# Mutating a minibinder against Chromobox protein like protein 1

The target is Chromobox protein like protein 1 from Cyphomyrmex costatus.

Target sequence: MKDDNTIQGFKRELEADKILGSADDNGNLMYLMQWKGTDIVDMVPASEANVKCPQIVIRFYEKRITWKRVKIRP

Starting binder: GSSEEKYYLVLTYPQIDKNGKEREIVIRSKKAVPASELKTRRDRAKAIAKDLIEQLIRSGISKSIAKRIVEILLQ

This is the structural model for those sequences.
């Protein structure tokens, strides 16, 4: 039985562990958040994550920023 | 130009759209910097920090988070 009234996201009052990816919800950025001590993954609003666990959000992006060489057109 | 290499920052992350399809999101700094300006971490971050902040904000990242990401790169 699927029911959206269950406790999810930051309502779990669990410590955020890491973001696994993102999703687009009608133009609203969402994160796939994994919580410490579990394998549970929730969709949470980016606006909420930015406030409640900014260090997790920063780490997600920091790990994924790389330098790339400019390719000169032949 | 073949002897002077330039670099830009790229952020790549997965995003699932409303149809459940996974896409790769690519955000790039608009400016590139010569390799000679990448001697220190501070020089790299300074050279493209404002540009990267702008692109992060356009992708939906808050300004405060974008600034903190750049600060970490400066350390």
């Amino acid at each position: 039985m699927k029911d959206d009234n269950t406790i999810q996201g930051f309502k779990r009052e669990l410590e955020a562990d890491k973001i696994l990816g993102s999703a687009d919800d009608n133009g609203n950025l969402m994160y796939l958040m994994q919580w410490k001590g579990t394998d549970i993954v929730d969709m949470v609003p980016a606006s909420e994550a930015n406030v409640k666990c900014p260090q997790i959000v920063i780490r997600f992006y920091e790990k994924r920023i790389t330098w790339k060489r400019v390719k000169i057109r032949p | 130009g073949s002897s002077e290499e330039k670099y830009y920052l790229v952020l790549t992350y997965p995003q699932i759209d409303k149809n459940g399809k996974e896409r790769e999101i690519v955000i790039r700094s608009k400016k590139a910097v010569p390799a000679s300006e990448l001697k220190t971490r501070r020089d790299r971050a300074k050279a493209i920090a404002k540009d990267l902040i702008e692109q992060l904000i356009r992708s939906g990242i808050s300004k405060s988070i974008a600034k903190r990401i750049v600060e970490i790169l400066l350390q």

Every structure here is modelled, and every binding outcome is a prediction drawn from those models rather than a measurement.

## Y13N

Is Y13N likely to strengthen binding? No, it is predicted to weaken it, and the starting design remains the baseline.

Y13, on the binder's first strand, rests against the target's S22, F60 and Y61. With asparagine, the binder cannot be placed reliably. A small polar amide probably cannot replace a broad ring beside these aromatic residues.

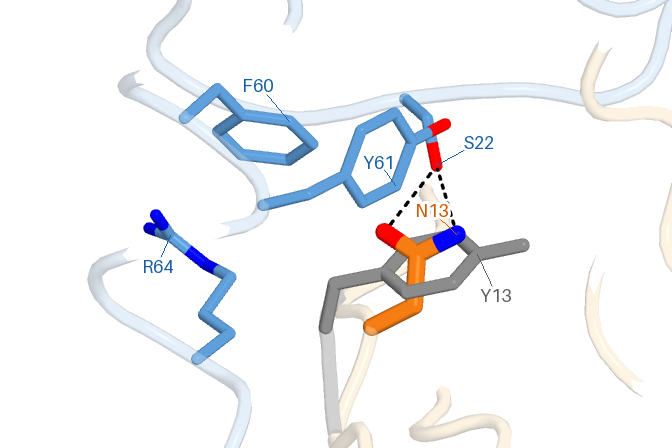
Y13N beside target S22, F60, Y61 and R64, with the old side chain gray, the new one orange and target residues blue. Here and below, any dashes link polar atoms that lie close in one sampled model; a bond that most other predictions lack is treated as absent in the text.

## T12V and I69L

Consider T12V with I69L. Does the pair raise, lower or preserve predicted binding? It raises it and becomes the baseline.

On the first strand, V12 keeps threonine's backbone hydrogen bond to target R64, and valine generally suits strands. In the third helix, L69 retains target Y61 while trading target I58 for E62 and I65. Either mutation could be responsible.

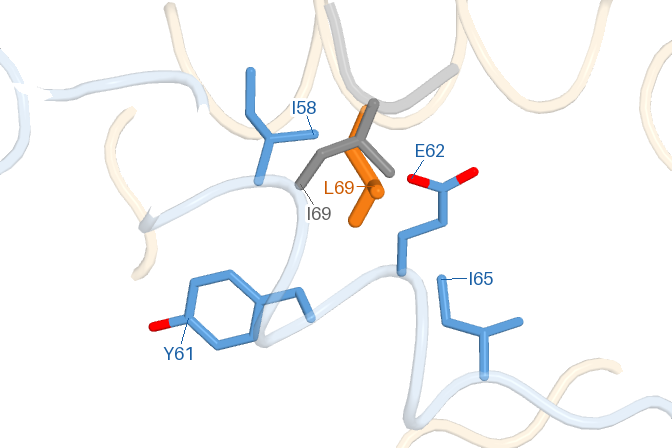
I69L among target I58, Y61, E62 and I65.

## E4K and I16E

Should E4K with I16E be considered a gain-of-binding variant? No, it loses a great deal of predicted binding.

Binder loop residue 4 gives up its glancing contact with target V70 and I72. Strand residue 16, now charged, keeps its backbone bonds to target S22 and D24. Yet the binder shifts: its K6 pairs with target I72 instead of V70, and its Y8 loses the backbone bond to target K68. This slipped pairing may explain the loss.

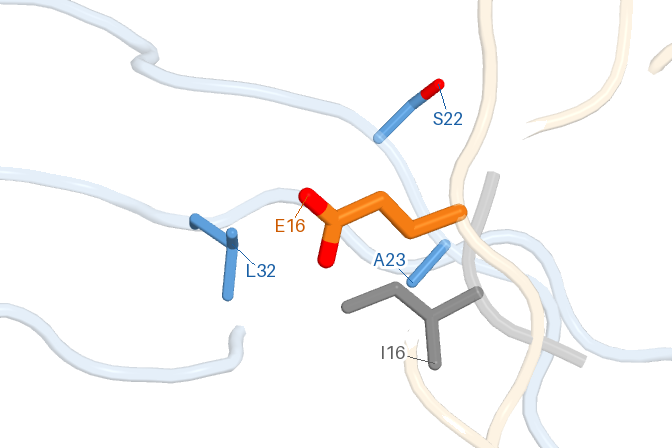
I16E near target S22, A23 and L32.

## V10G and R44Y

Is there any binding benefit from V10G with R44Y? None. The pair is a large predicted liability.

Binder V10 bonds to the backbone of target T66 and leans on K68. Glycine bonds to target K68 instead, and the strand slips again. In the second helix, Y44 loses arginine's contact with target W67. Glycine's flexibility may loosen the strand, though this round cannot separate the mutations.

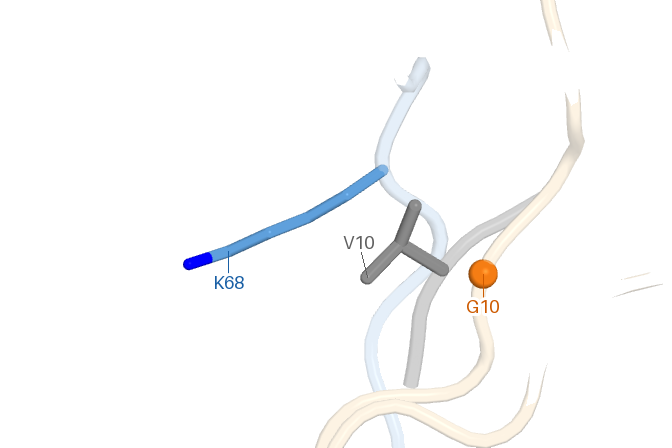
V10G beside target K68, with the old binder laid onto the new pose.

## Y13K

Can you tell whether Y13K compromises binding? Yes, predicted binding is severely compromised.

Lysine still reaches target F60 but loses S22 and Y61, and binder I16 loses its backbone bond to target D24. Since asparagine also fares worse, this patch seems to prefer an aromatic ring to a polar or charged tip.

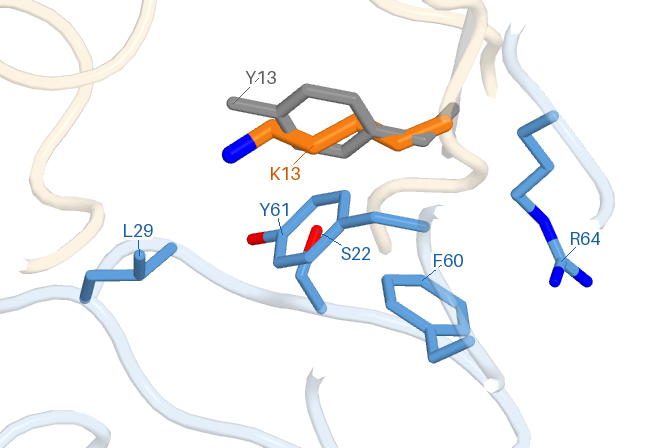
Y13K with target S22, L29, F60, Y61 and R64.

## I61V

Up, down or flat: how does I61V affect predicted binding? Down.

This binder loop residue touches target Y61 either way, but valine, one carbon smaller, may cover the ring less fully. Elsewhere, binder I16 gains contact with target L32 and loses its backbone bond to D24.

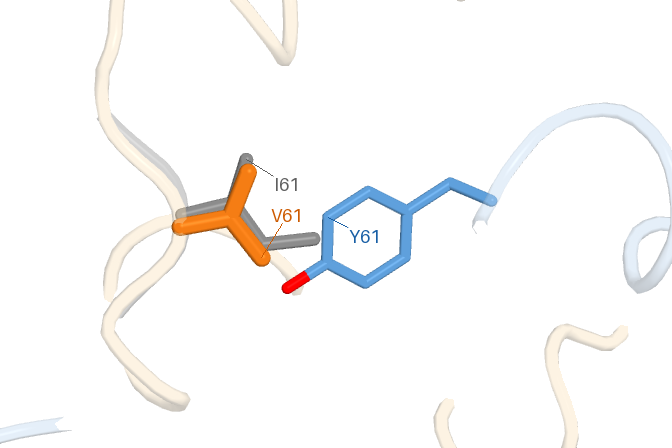
I61V against target Y61.

## G60I

Is G60I likely to strengthen binding? Yes, the prediction improves, and I60 joins the baseline.

Glycine, at the end of the binder's second helix, only grazes target L29. Isoleucine nestles against target L29 and Y61, and its backbone hydrogen-bonds to N50. The added hydrophobic packing apparently outweighs the lost contacts, which include binder Y13 with target Y61 and binder R44 with target W67.

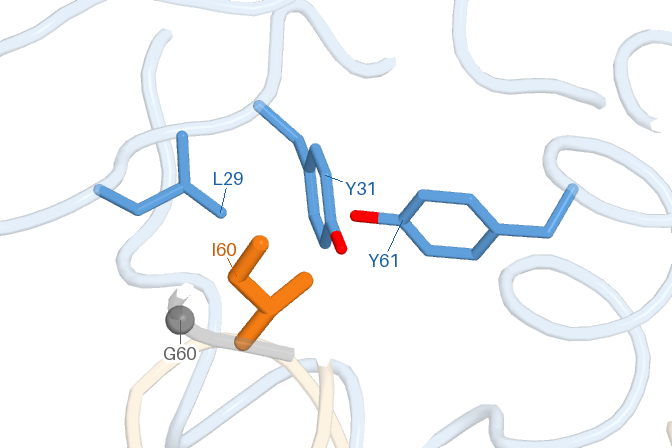
G60I beside target L29, Y31 and Y61.

## L52R and L73R

Consider L52R with L73R. Is predicted binding raised, lowered or preserved? Lowered, sharply.

These leucines, in the binder's second and third helices, both touch target I65. R52 has no stable partner, while R73 meets target I58 and forms a salt bridge with E62. That bridge probably cannot repay the loss of hydrophobic cover around target I65.

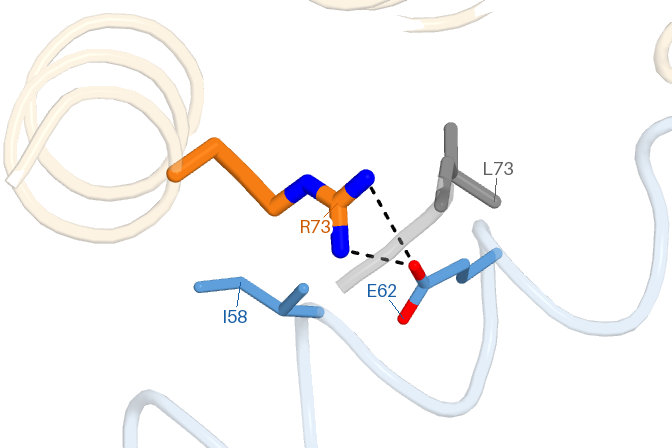
L73R near target I58 and E62, with the old binder laid onto the new pose.

## K6Y and Y7L

Should K6Y with Y7L count as a gain-of-binding variant? Yes, it gains predicted binding, and both mutations enter the baseline.

On the first strand, Y6 keeps the backbone bond to target V70 and adds packing against I72. L7 touches target W67 and R69, as tyrosine does. Binder E4 also gains a backbone bond to target I72, so together the mutations seem to extend the strand pairing.

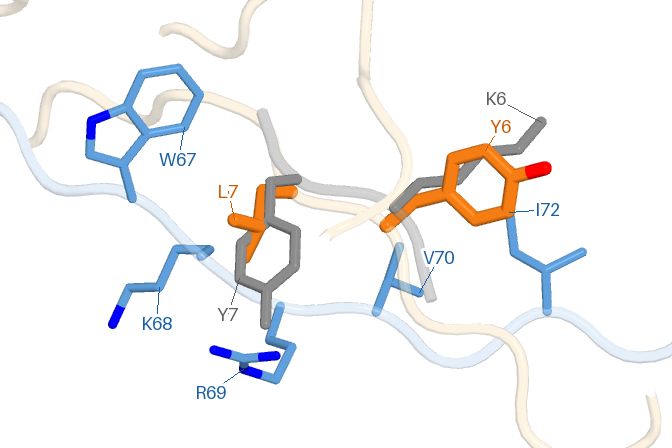
K6Y and Y7L along target W67, K68, R69, V70 and I72.

## K18S

Does K18S bring any binding benefit? None. It is a predicted liability.

Lysine in this binder loop has no lasting target contact, and serine merely brushes target D24. The contacts do not explain the decline.

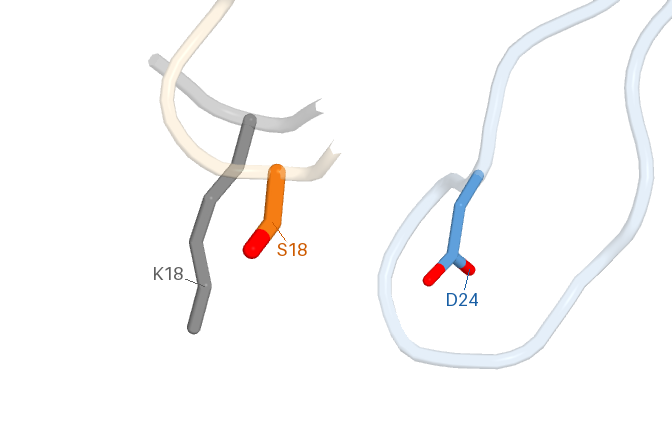
K18S near target D24.

## K18S and A32L

Would you say K18S with A32L compromises binding? Yes, and the predicted loss is large.

Neither binder loop position holds the target in the baseline, yet the variant has no dependable bound arrangement. K18S alone costs less, suggesting that the bulkier L32 adds harm, perhaps by disturbing the binder's fold.

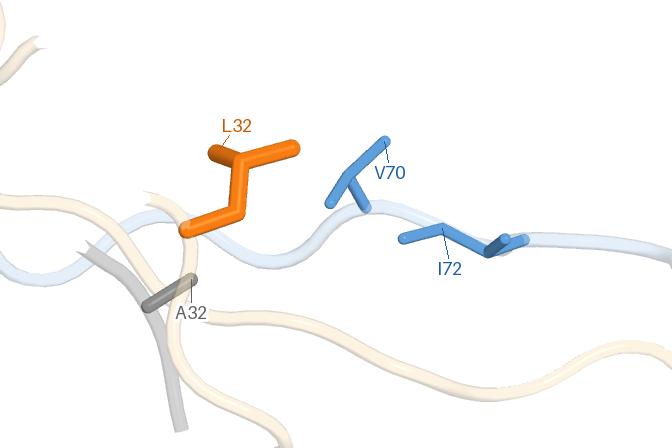
A32L with target V70 and I72, the variant laid onto the earlier design's pose.

## R68L

Up, down or flat: where does R68L take predicted binding? Down.

Both side chains lie against target I58 from the binder's third helix, so the contacts offer no explanation. A hydrophobic neighbor does not guarantee that a more hydrophobic residue helps.

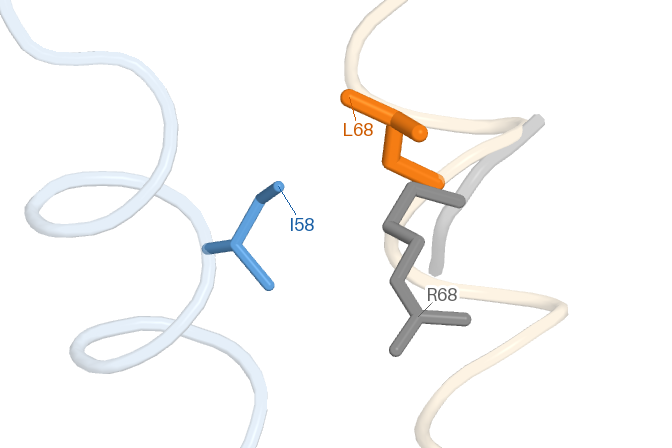
R68L against target I58.

## Q15R and I72K

Are Q15R and I72K together likely to strengthen binding? No, they are predicted to be about neutral, and the baseline stands.

On the first strand, R15 keeps target A23, trades S22 for L29 and forms a salt bridge with D24. In the third helix, K72 keeps target E62 and adds I58. However, binder I65 and L69 both lose target I58, so gains and losses may cancel.

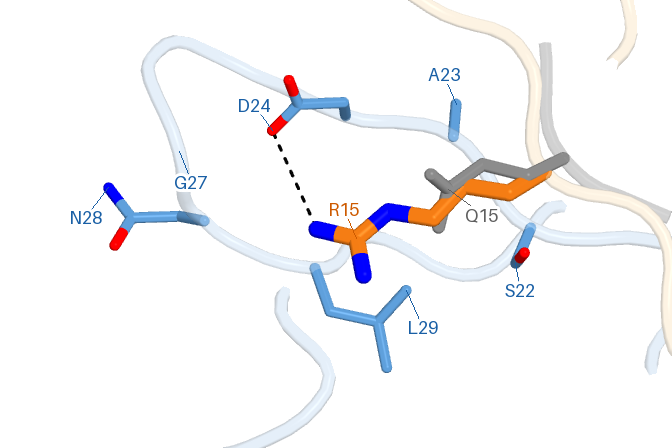
Q15R with target S22, A23, D24 and L29 among its neighbors.

## K18S and L52F

Consider K18S with L52F. Does this raise, lower or preserve predicted binding? It lowers it.

S18 again skims target D24, and F52 preserves leucine's contact with target I65, although binder L9 loses that same partner. Because K18S is unfavorable alone, phenylalanine cannot be assigned the blame.

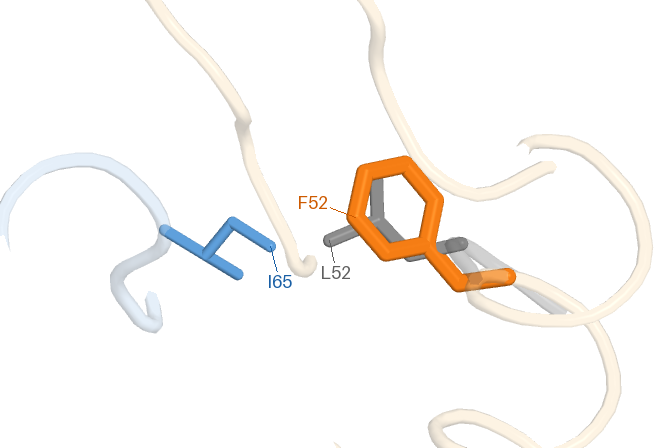
L52F beside target I65.

## A49G

Is A49G a gain-of-binding variant? No, predicted binding falls steeply.

Neither residue touches the target steadily, but binder L52 loses target I65, and binder I60 loses target Y61 and its bond to N50. All three binder positions belong to the second helix, which flexible glycine plausibly destabilizes.

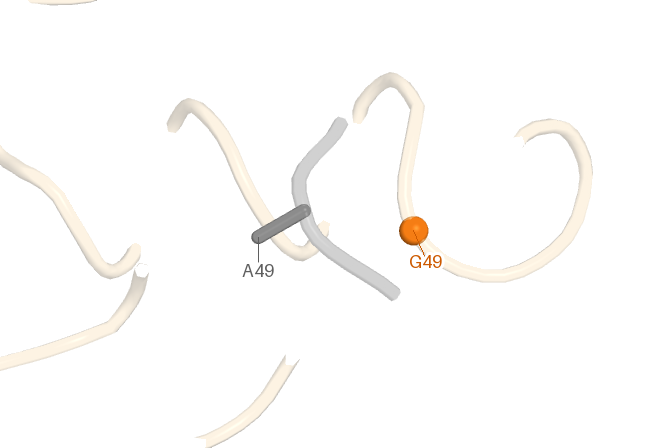
A49G, with no target residue close enough to be drawn.

## Q15R and R68L

Any binding benefit from Q15R with R68L? None, the prediction worsens.

Binder Q15 rests on target S22 and A23, whereas R15 here only grazes S22, without the earlier salt bridge. L68 still meets target I58. R68L is unfavorable alone and may account for the decline.

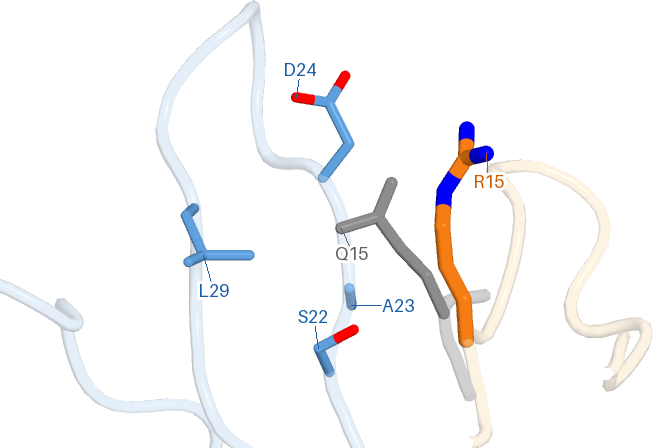
Q15R near target S22, A23, D24 and L29.

## Y6L

Does Y6L compromise binding? No, predicted binding is essentially intact, though the baseline keeps Y6.

Leucine retains the strand's backbone bond to target V70 but loses the packing on target I72. That contact seems dispensable, or is offset by new ones from binder L9 to target T66 and binder A45 to target W67.

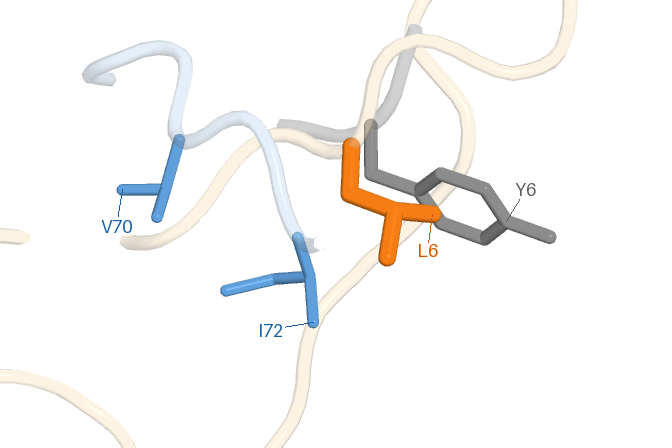
Y6L beside target V70 and I72.

## What this target wants from a binder

The best design carries K6Y, Y7L, T12V, G60I and I69L. Its interface is confidently modelled, and its predicted binding is far better than the starting design's.

Final binder: GSSEEYLYLVLVYPQIDKNGKEREIVIRSKKAVPASELKTRRDRAKAIAKDLIEQLIRSIISKSIAKRLVEILLQ

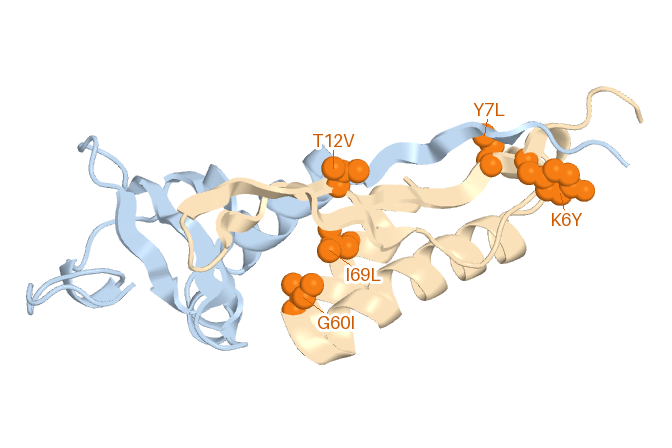
The final complex, with the target pale blue, the binder pale orange and side chains that differ from the start as orange spheres.

The predictions favor a binder strand whose backbone pairs with target I72, V70, K68, T66 and R64 through positions 4, 6, 8, 10 and 12, then with target S22 and D24 through 14 and 16. Along it, they prefer tyrosine at 13 and accept tyrosine or leucine at 6.

They also favor hydrophobic side chains around that strand. In the best design, binder I60, I61 and L69 gather at target Y61, binder L9, L52 and L73 cover target I65, and binder L7, L38 and I48 meet target W67. Binder K18 and R68 are worth keeping, though their contacts do not show why.

The predictions discourage shrinking binder I61, putting glycine into the middle of the second helix, and combinations that slip the strand or replace the leucines over target I65 with charges. A new salt bridge is no assurance of better predicted binding when hydrophobic packing is lost along the way.